Engineer: A tryptophan on a loop marks this site on a cytochrome c domain-containing protein from a Halobacteriovoraceae bacterium. The target sequence is: MKISILLAMLFSASSVIAWDAKKEFTTNCATCHSIGGGDKTGPDLAGVTERREEKWLIKFIQYAPGMIDGDPEDEEYKTPDPLAVKIYKKYEPIKMTEQMLEPEQIKKLLAYIKEQSKGKTAKGKILEVK

The starting antibody Fv is: VH: DVQLQESGPSLVKPSQTLSLTCSVTGDSIINDNWSWIRKFPGNRLEYMGYVLHNGNANYNPSLKSRISITRDTSKNQYYLDLNSVTTEDTATYYCANKRGRYWGQGTLVTVSA VL: DIVLTQSPATLSVTPGNSVSLSCRASQSILTSLHWYQQKSHESPRLLIKFASTRESGIPSRFSGSGSGTDFTLSINSVETEDFGMYFCQQNFNGLITFGGGTKLEIK

A model of the two together, with the target as the first chain:
């Protein structure tokens, strides 16, 4: 019997979709933030990864309104964060909105911001906040 | 307390545009990102798209040529427009914030000749 | 596109017993996986965000686990109020999709 004919399997290789920090920033962040170009609706982000703790930044980026106002229904965000409140007061009435990004995506976004910050210094009202 | 309420027609004819309104109370819509989701007969959910606080919208690719999500900050409302509907667009339509914390009660829209 | 496959399609359980619901992603989505409940005649309700973080107000009998492609929603000691549909949702690259759902019903 000689119908050991190789069935050539047609693989439809599905493309793996990679998450892109530059695209995320350009699409969703750059409208409100510059890196070294001064204030927009929000603060200049140049050097932000040197000014703020990474854990604080991850928490803030995920749910900024919770850190500004407090959220009694969310234990992690139950009370307002003093630094978040100070920053909001400089840029009110616009609050940064909740970003549905998981921590590893945020770390990549922060790495992108750090790279774009090379040779740049923040300008604007953020310099008045320690 | 943030509350969302869908409004619009319950019956739309094929080839027409389905237009729905979500009215938001309890907070300004500039403080969040807002989405439309629909549930088909048979309990399948489809995320249709969302509008960001900066006015930019993102759409499900399967709908991209037919869908528009817009807002009116002075009325504290955002909108769904779905063009060229067919009977396959019959579903319960929900407005919600993008995080999924706040949902409207849903509105059934039937597409029928 | 990222496809979420939920199994089983239907799960029959006697109240008081525990169950696990599966959601599998067609590629790694890290922990960008969220769980929703929808009971008859109600809007969806967020239970678990980022694979394992319980939303405020959600009973502790609900828990989530997993990362990458394999995710599990666990309900310890199912109560009669828990019957309904359960959906996983991903938002890994800004294009949000739901799984097909698992119906949890009384045995």
């Amino acid at each position: 019997m000689k119908i050991s004919i190789l069935l050539a399997m047609l693989f439809s290789a599905s493309s793996v979709i990679a998450w892109d920090a530059k695209k995320e920033f350009t699409t969703n962040c750059a409208t409100c933030h510059s890196i070294g170009g001064g204030d927009k609706t929000g603060p200049d982000l140049a050097g932000v990864t040197e000014r703020r703790e990474e854990k604080w930044l991850i928490k803030f980026i995920q749910y900024a309104p919770g850190m500004i106002d407090g959220d009694p229904e969310d234990e992690e965000y139950k009370t307002p964060d003093p630094l978040a409140v100070k920053i909001y007061k400089k840029y009110e009435p616009i609050k940064m909105t909740e970003q549905m990004l998981e921590p590893e995506q945020i770390k990549k976004l922060l790495a992108y911001i750090k790279e774009q910050s090379k040779g740049k210094t923040a300008k604007g009202k953020i310099l008045e906040v320690k | 307390d943030v509350q969302l309420q869908e409004s619009g027609p319950s019956l739309v004819k094929p080839s027409q545009t389905l237009s729905l309104t979500c009215s938001v109370t309890g907070d300004s819509i500039i403080n969040d990102n807002w989405s439309w989701i629909r549930k088909f007969p048979g309990n399948r959910l489809e995320y249709m798209g969302y509008v960001l606080h900066n006015g930019n919208a993102n759409y499900n690719p399967s709908l991209k040529s037919r869908i528009s999500i817009t807002r009116d900050t002075s009325k504290n409302q955002y909108y769904l427009d779905l063009n060229s509907v067919t009977t396959e667009d019959t579903a319960t339509y929900y407005c919600a914030n993008k995080r999924g914390r706040y949902w409207g009660q849903g509105t059934l829209v039937t597409v029928s000749a | 596109d990222i496809v979420l496959t939920q199994s089983p399609a239907t799960l029959s359980v006697t109240p008081g017993n525990s169950v696990s619901l599966s959601c599998r992603a067609s590629q790694s989505i890290l922990t960008s996986l969220h769980w929703y409940q929808q009971k008859s005649h109600e809007s969806p309700r967020l239970l678990i965000k980022f694979a394992s973080t319980r939303e405020s107000g959600i009973p502790s009998r609900f828990s989530g686990s997993g990362s990458g492609t394999d995710f599990t929603l666990s309900i310890n000691s199912v109560e009669t109020e828990d019957f309904g549909m359960y959906f996983c949702q991903q938002n890994f690259n800004g294009l949000i999709t739901f799984g097909g759902g698992t119906k949890l019903e009384i045995k």

Analyst: The structures are modeled, and every binding effect is a prediction drawn from them. H: and L: mark the antibody's heavy and light chains, and target residues have no prefix. Numbering is sequential along each chain.

Engineer: Is binding preserved, improved, or reduced with aspartate in place of both H:Asn33 and H:Asn54?

Analyst: Improved, in the prediction. In CDR-H1, H:Asp33 keeps the hydrogen bond to Thr97 and also presses against it. In CDR-H2, where asparagine rested on Thr31, H:Asp54 hydrogen-bonds to it and touches Cys32. Carboxylates accept hydrogen bonds well from threonine hydroxyls, which may explain the gain despite a lost salt bridge between L:Lys49 and Asp74. Both changes carry forward.

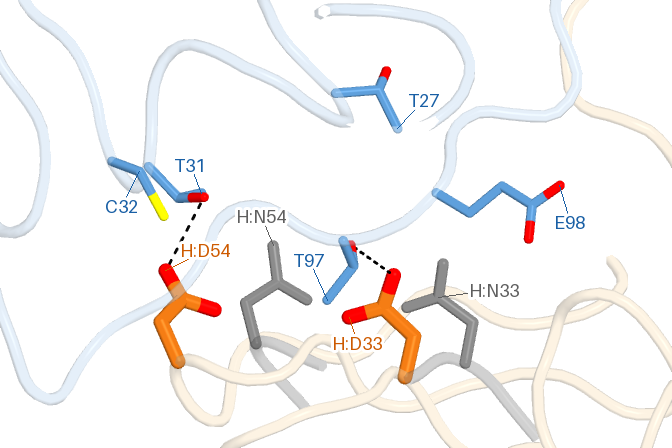
Aspartate in place of H:Asn33 and H:Asn54 near Thr31, Cys32 and Thr97, with old side chains gray, new ones orange and target residues blue. In every panel, a dashed line is a polar contact in that particular model; the description keeps to bonds found in a majority of the models.

Engineer: Does aspartate in place of L:Phe92, with threonine in place of L:Asn93, weaken or strengthen the association?

Analyst: Strengthens it, as modeled. In CDR-L3, L:Asp92 stays against Ala18 but gives up the phenylalanine's packing with Trp19. L:Asn93 bonded to the backbone of Ala18 and Asp20; threonine instead hydrogen-bonds to Trp19 and Glu24 and lies along the helix at Lys23, Glu24 and Thr27. That fit may be the benefit, though neither change is isolated. Both join the running best.

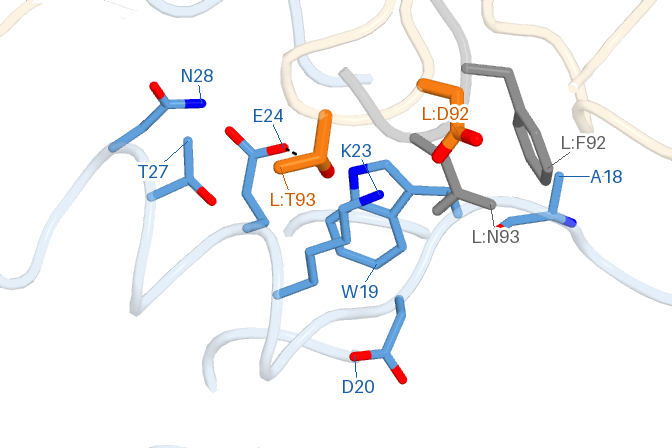
Aspartate in place of L:Phe92 and threonine in place of L:Asn93, near Ala18, Trp19, Lys23 and Glu24.

Engineer: Say whether glycine in place of H:Asp32 raises binding.

Analyst: It doesn't; predicted binding is flat. Either residue only grazes Thr97, so this side chain seems to contribute little. The running best keeps aspartate.

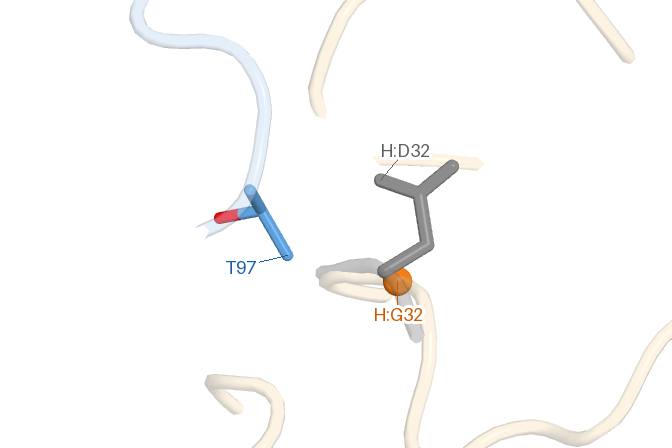
Glycine in place of H:Asp32, beside Thr97.

Engineer: Is binding preserved, improved, or reduced with aspartate in place of H:Asn31 and leucine in place of L:Phe50?

Analyst: Reduced, by the prediction, so neither stays. Heavy position 31 hardly reaches the target either way. In CDR-L2, the phenylalanine ring covers Gln62, Met100, Leu101 and Glu102, while leucine reaches only Met100 and Leu101. The smaller footprint is a plausible cause, though the changes come together.

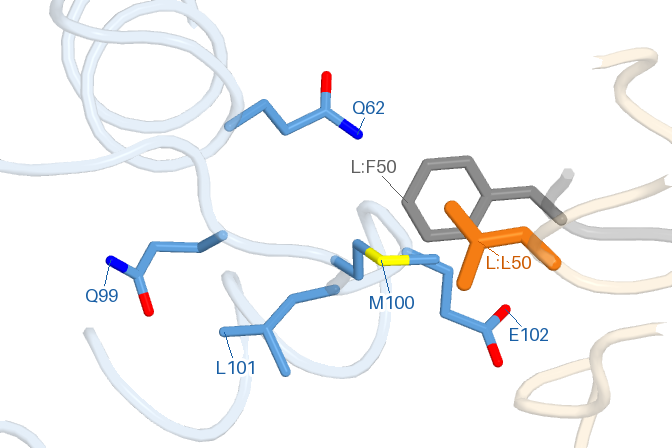
Leucine in place of L:Phe50, near Gln62, Met100, Leu101 and Glu102.

Engineer: Does leucine in place of H:His53 weaken or strengthen the association?

Analyst: Strengthens it, in the model. Histidine at this CDR-H2 position lies against Thr97; leucine keeps that contact and adds Ile94. An aliphatic side chain probably suits the isoleucine and the threonine's methyl group better than a polar ring does. This variant becomes the running best.

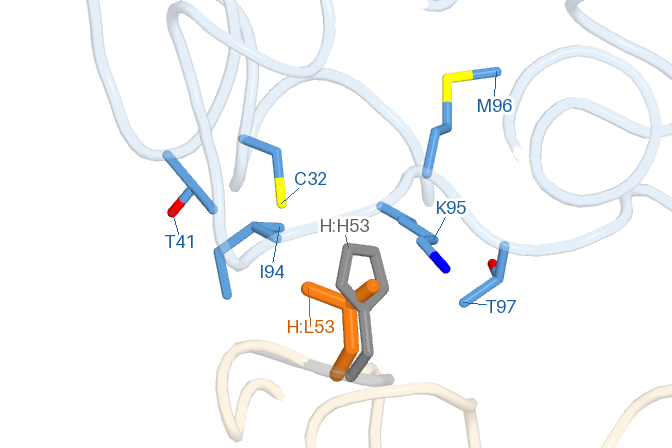
Leucine in place of H:His53, near Ile94, Met96 and Thr97.

Engineer: Say whether histidine in place of H:Leu52 raises binding.

Analyst: It doesn't; it lowers predicted binding. Leucine simply rests on Asn28. Histidine adds hydrogen bonds to Asn28 and the Thr27 backbone, but its neighbors H:Tyr50, H:Asn56 and H:Asn58 lose their packing along that helix. The new bonds apparently don't repay the disturbance, and leucine stays.

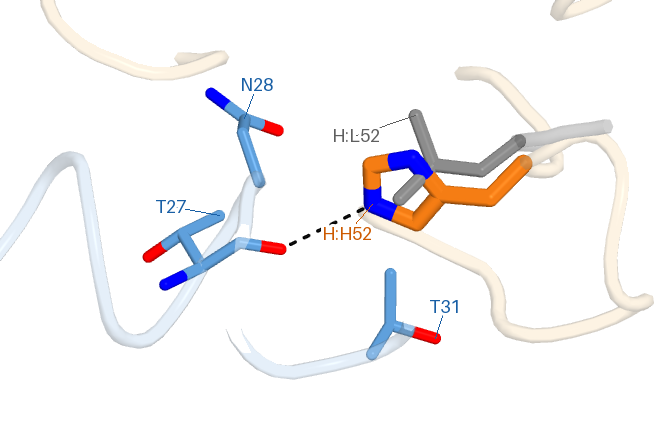
Histidine in place of H:Leu52, near Thr27, Asn28 and Thr31.

Engineer: Is binding preserved, improved, or reduced with asparagine back in place of H:Asp33?

Analyst: Reduced, as computed. Aspartate hydrogen-bonds snugly to Thr97, whereas asparagine now only brushes it, and H:Leu52 and H:Leu53 slip off Asn28 and Ile94. This reversal isolates position 33 and suggests that the carboxylate itself matters, so aspartate remains.

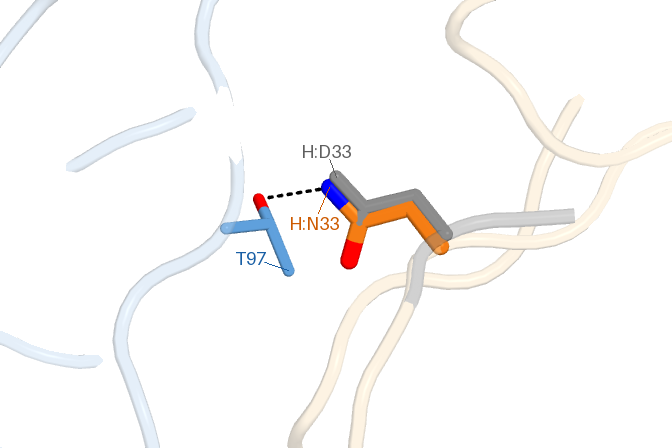
Asparagine in place of H:Asp33, beside Thr97.

Engineer: Does tyrosine in place of H:Leu53 weaken or strengthen the association?

Analyst: Weakens it greatly, in the prediction. Tyrosine keeps Ile94 and Thr97 and adds Cys32 and Met96, while H:Tyr50 loses its packing with Asn28. Those contacts hardly explain so large a drop. Since leucine also beats histidine, the spot may accommodate rings poorly. Leucine stays.

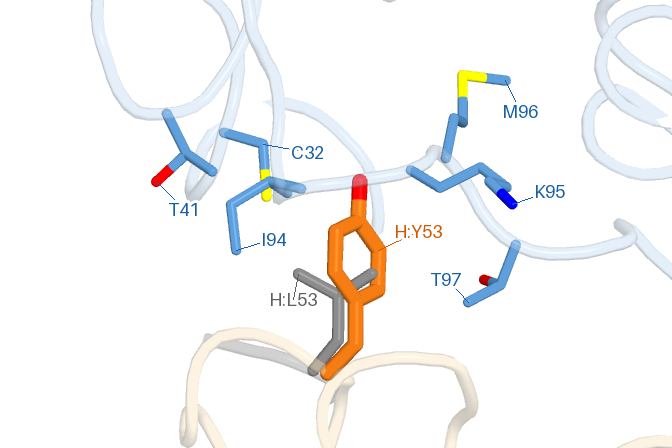
Tyrosine in place of H:Leu53, near Cys32, Ile94, Met96 and Thr97.

Engineer: Say whether alanine in place of H:Lys98, with phenylalanine in place of L:Leu30, raises binding.

Analyst: It doesn't; it lowers predicted binding sharply. In the running best, the CDR-H3 lysine just skims Asn28, and the CDR-L1 leucine lies against Glu102 and Glu104. The variant cannot be placed reliably on the target, so there are no new contacts to interpret or to separate the changes. Neither is kept.

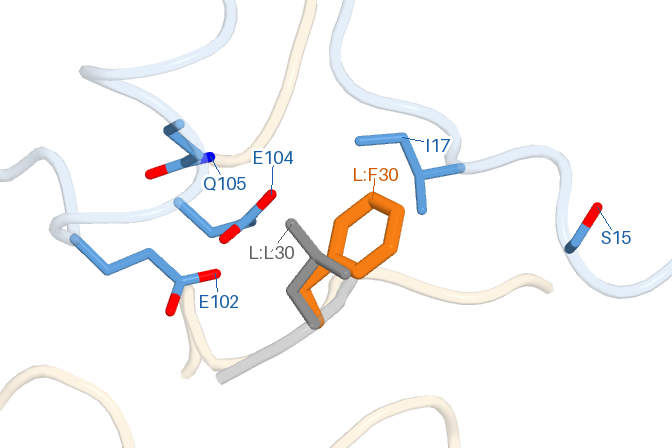
Phenylalanine in place of L:Leu30, laid onto the earlier design's pose near Glu102, Glu104 and Gln105.

Engineer: Is binding preserved, improved, or reduced with lysine in place of L:Thr31 and glutamate in place of L:Phe50?

Analyst: Much reduced, as modeled. Lysine retains the backbone hydrogen bond to Glu102 but loses threonine's side-chain bond and forms no salt bridge. Glutamate still touches Met100 and Leu101 but loses Glu102. A negative charge on a hydrophobic patch flanked by glutamates is probably costly, though either change could be responsible. Both are dropped.

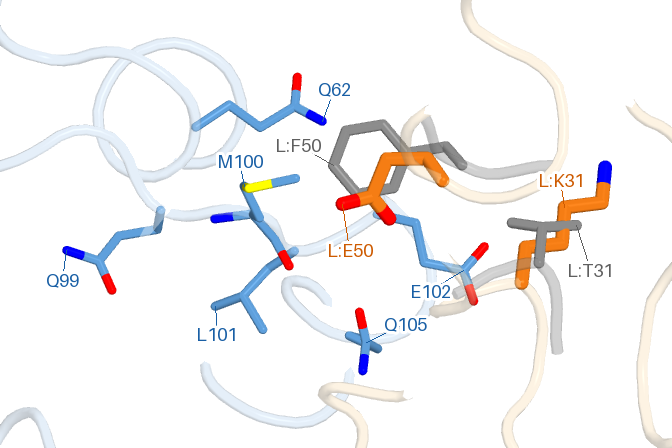
Lysine in place of L:Thr31 and glutamate in place of L:Phe50, near Met100, Leu101 and Glu102.

Engineer: Does phenylalanine in place of H:Asp33, with leucine in place of L:Thr93, weaken or strengthen the association?

Analyst: Weakens it severely, by the prediction. Phenylalanine touches Asn28 and Thr97 but cannot make aspartate's hydrogen bond, and H:Leu53 comes away from Ile94 and Thr97. L:Leu93 lies against Trp19, Asp20, Lys23 and Glu24 without threonine's bonds to Lys23 and Glu24. Both changes trade polar pairing for bulk, which may explain the loss, and neither carries forward.

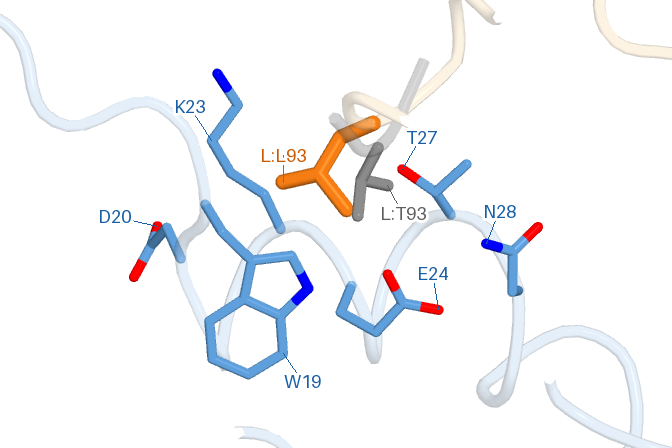
Leucine in place of L:Thr93, near Trp19, Asp20, Lys23 and Glu24.

Engineer: Say whether tyrosine in place of H:Asn56 raises binding.

Analyst: It doesn't; computed binding is about level. Either side chain leans on Thr31, and a new hydrogen bond from H:Asn58 to the Thr27 backbone brings no evident gain. There seems to be room for a ring here, but the running best keeps asparagine.

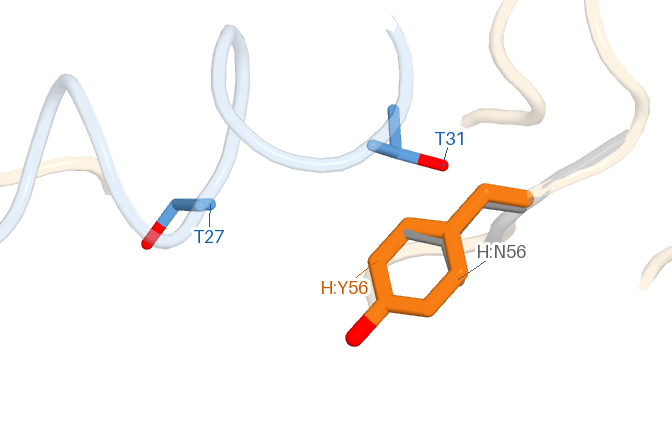
Tyrosine in place of H:Asn56, near Thr27 and Thr31.

Engineer: Is binding preserved, improved, or reduced with tyrosine in place of H:Arg99 and leucine in place of L:Thr93?

Analyst: Greatly reduced, in the model. The CDR-H3 arginine forms a salt bridge with Glu98 and lies against Met100; tyrosine touches Gln99 and Met100 but offers no charge. L:Leu93 again lacks threonine's hydrogen bonds. Both losses probably matter, in unknown shares, and the running best stands.

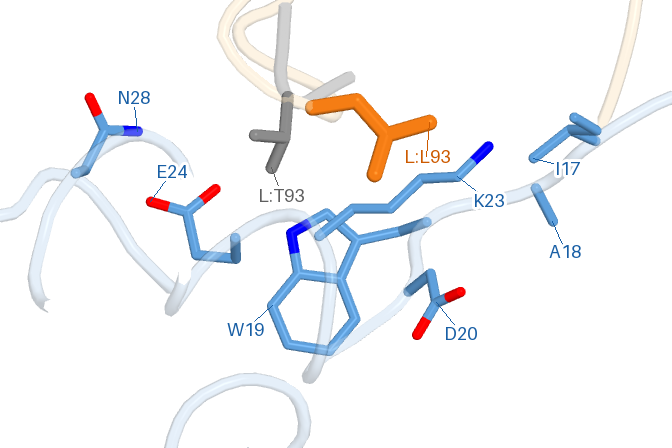
Leucine in place of L:Thr93, near Ala18, Trp19, Lys23 and Glu24.

Engineer: Does threonine in place of H:Asp33 weaken or strengthen the association?

Analyst: Weakens it, according to the prediction. Threonine scarcely reaches Thr97, so the hydrogen bond goes, along with CDR-H2 packing by H:Tyr50, H:Leu52 and H:Asn56. As with asparagine, a neutral polar group seems a poor substitute for the carboxylate. Aspartate stays.

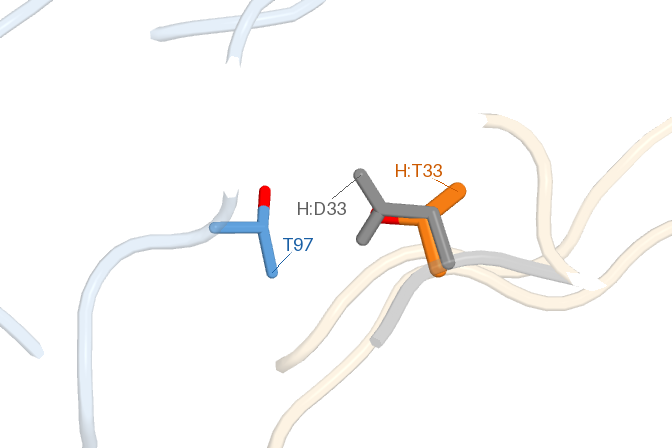
Threonine in place of H:Asp33, beside Thr97.

Engineer: Say whether asparagine in place of H:Arg99, with tyrosine in place of L:Asp92, raises binding.

Analyst: It doesn't; it lowers expected binding. Asparagine keeps Met100 but swaps the Glu98 salt bridge for a bond to that residue's backbone. Tyrosine settles against Ala18 and Trp19, which aspartate only grazes, and bonds to the Trp19 backbone. The lost charge pair may outweigh those gains, though neither change is tested alone. Neither is kept.

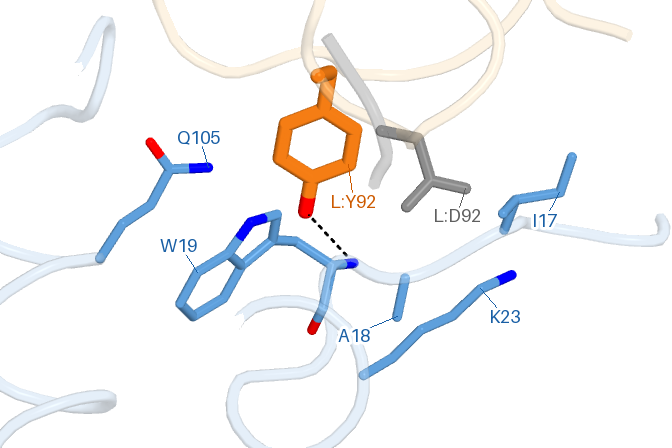
Tyrosine in place of L:Asp92, near Ile17, Ala18 and Trp19.

Engineer: Which design is best overall?

Analyst: The one carrying H:Asp33, H:Leu53, H:Asp54, L:Asp92 and L:Thr93. It is predicted to bind far better than the start, with a confidently modeled interface. Its sequence is: VH: DVQLQESGPSLVKPSQTLSLTCSVTGDSIINDDWSWIRKFPGNRLEYMGYVLLDGNANYNPSLKSRISITRDTSKNQYYLDLNSVTTEDTATYYCANKRGRYWGQGTLVTVSA VL: DIVLTQSPATLSVTPGNSVSLSCRASQSILTSLHWYQQKSHESPRLLIKFASTRESGIPSRFSGSGSGTDFTLSINSVETEDFGMYFCQQNDTGLITFGGGTKLEIK

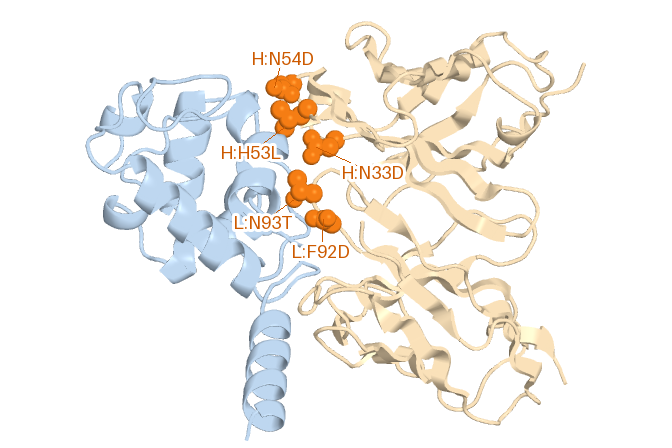
The whole final complex, with the target pale blue, the binder pale orange and side chains that differ from the start as orange spheres.

Engineer: What does this target want from a binder?

Analyst: The predictions most clearly favor H:Asp33, a carboxylate for Thr97, and H:Leu53, a medium aliphatic side chain for Ile94 and Thr97. They also favor H:Leu52 against Asn28, leaving its neighbors seated on the helix. Single changes support each of these.

Paired changes point, less certainly, to H:Asp54 bonding with Thr31, the hydroxyls of L:Thr93 and L:Thr31 with Glu24 and Glu102, the positive H:Arg99 pairing with Glu98, and the aromatic L:Phe50 covering Met100 and Leu101. Heavy positions 32 and 56 tolerate the replacements tried.

The predictions disfavor rings at heavy position 53, histidine at heavy position 52, and variants that give up those polar pairings for bulk. Added contacts alone are a poor guide, especially when neighboring residues lose theirs.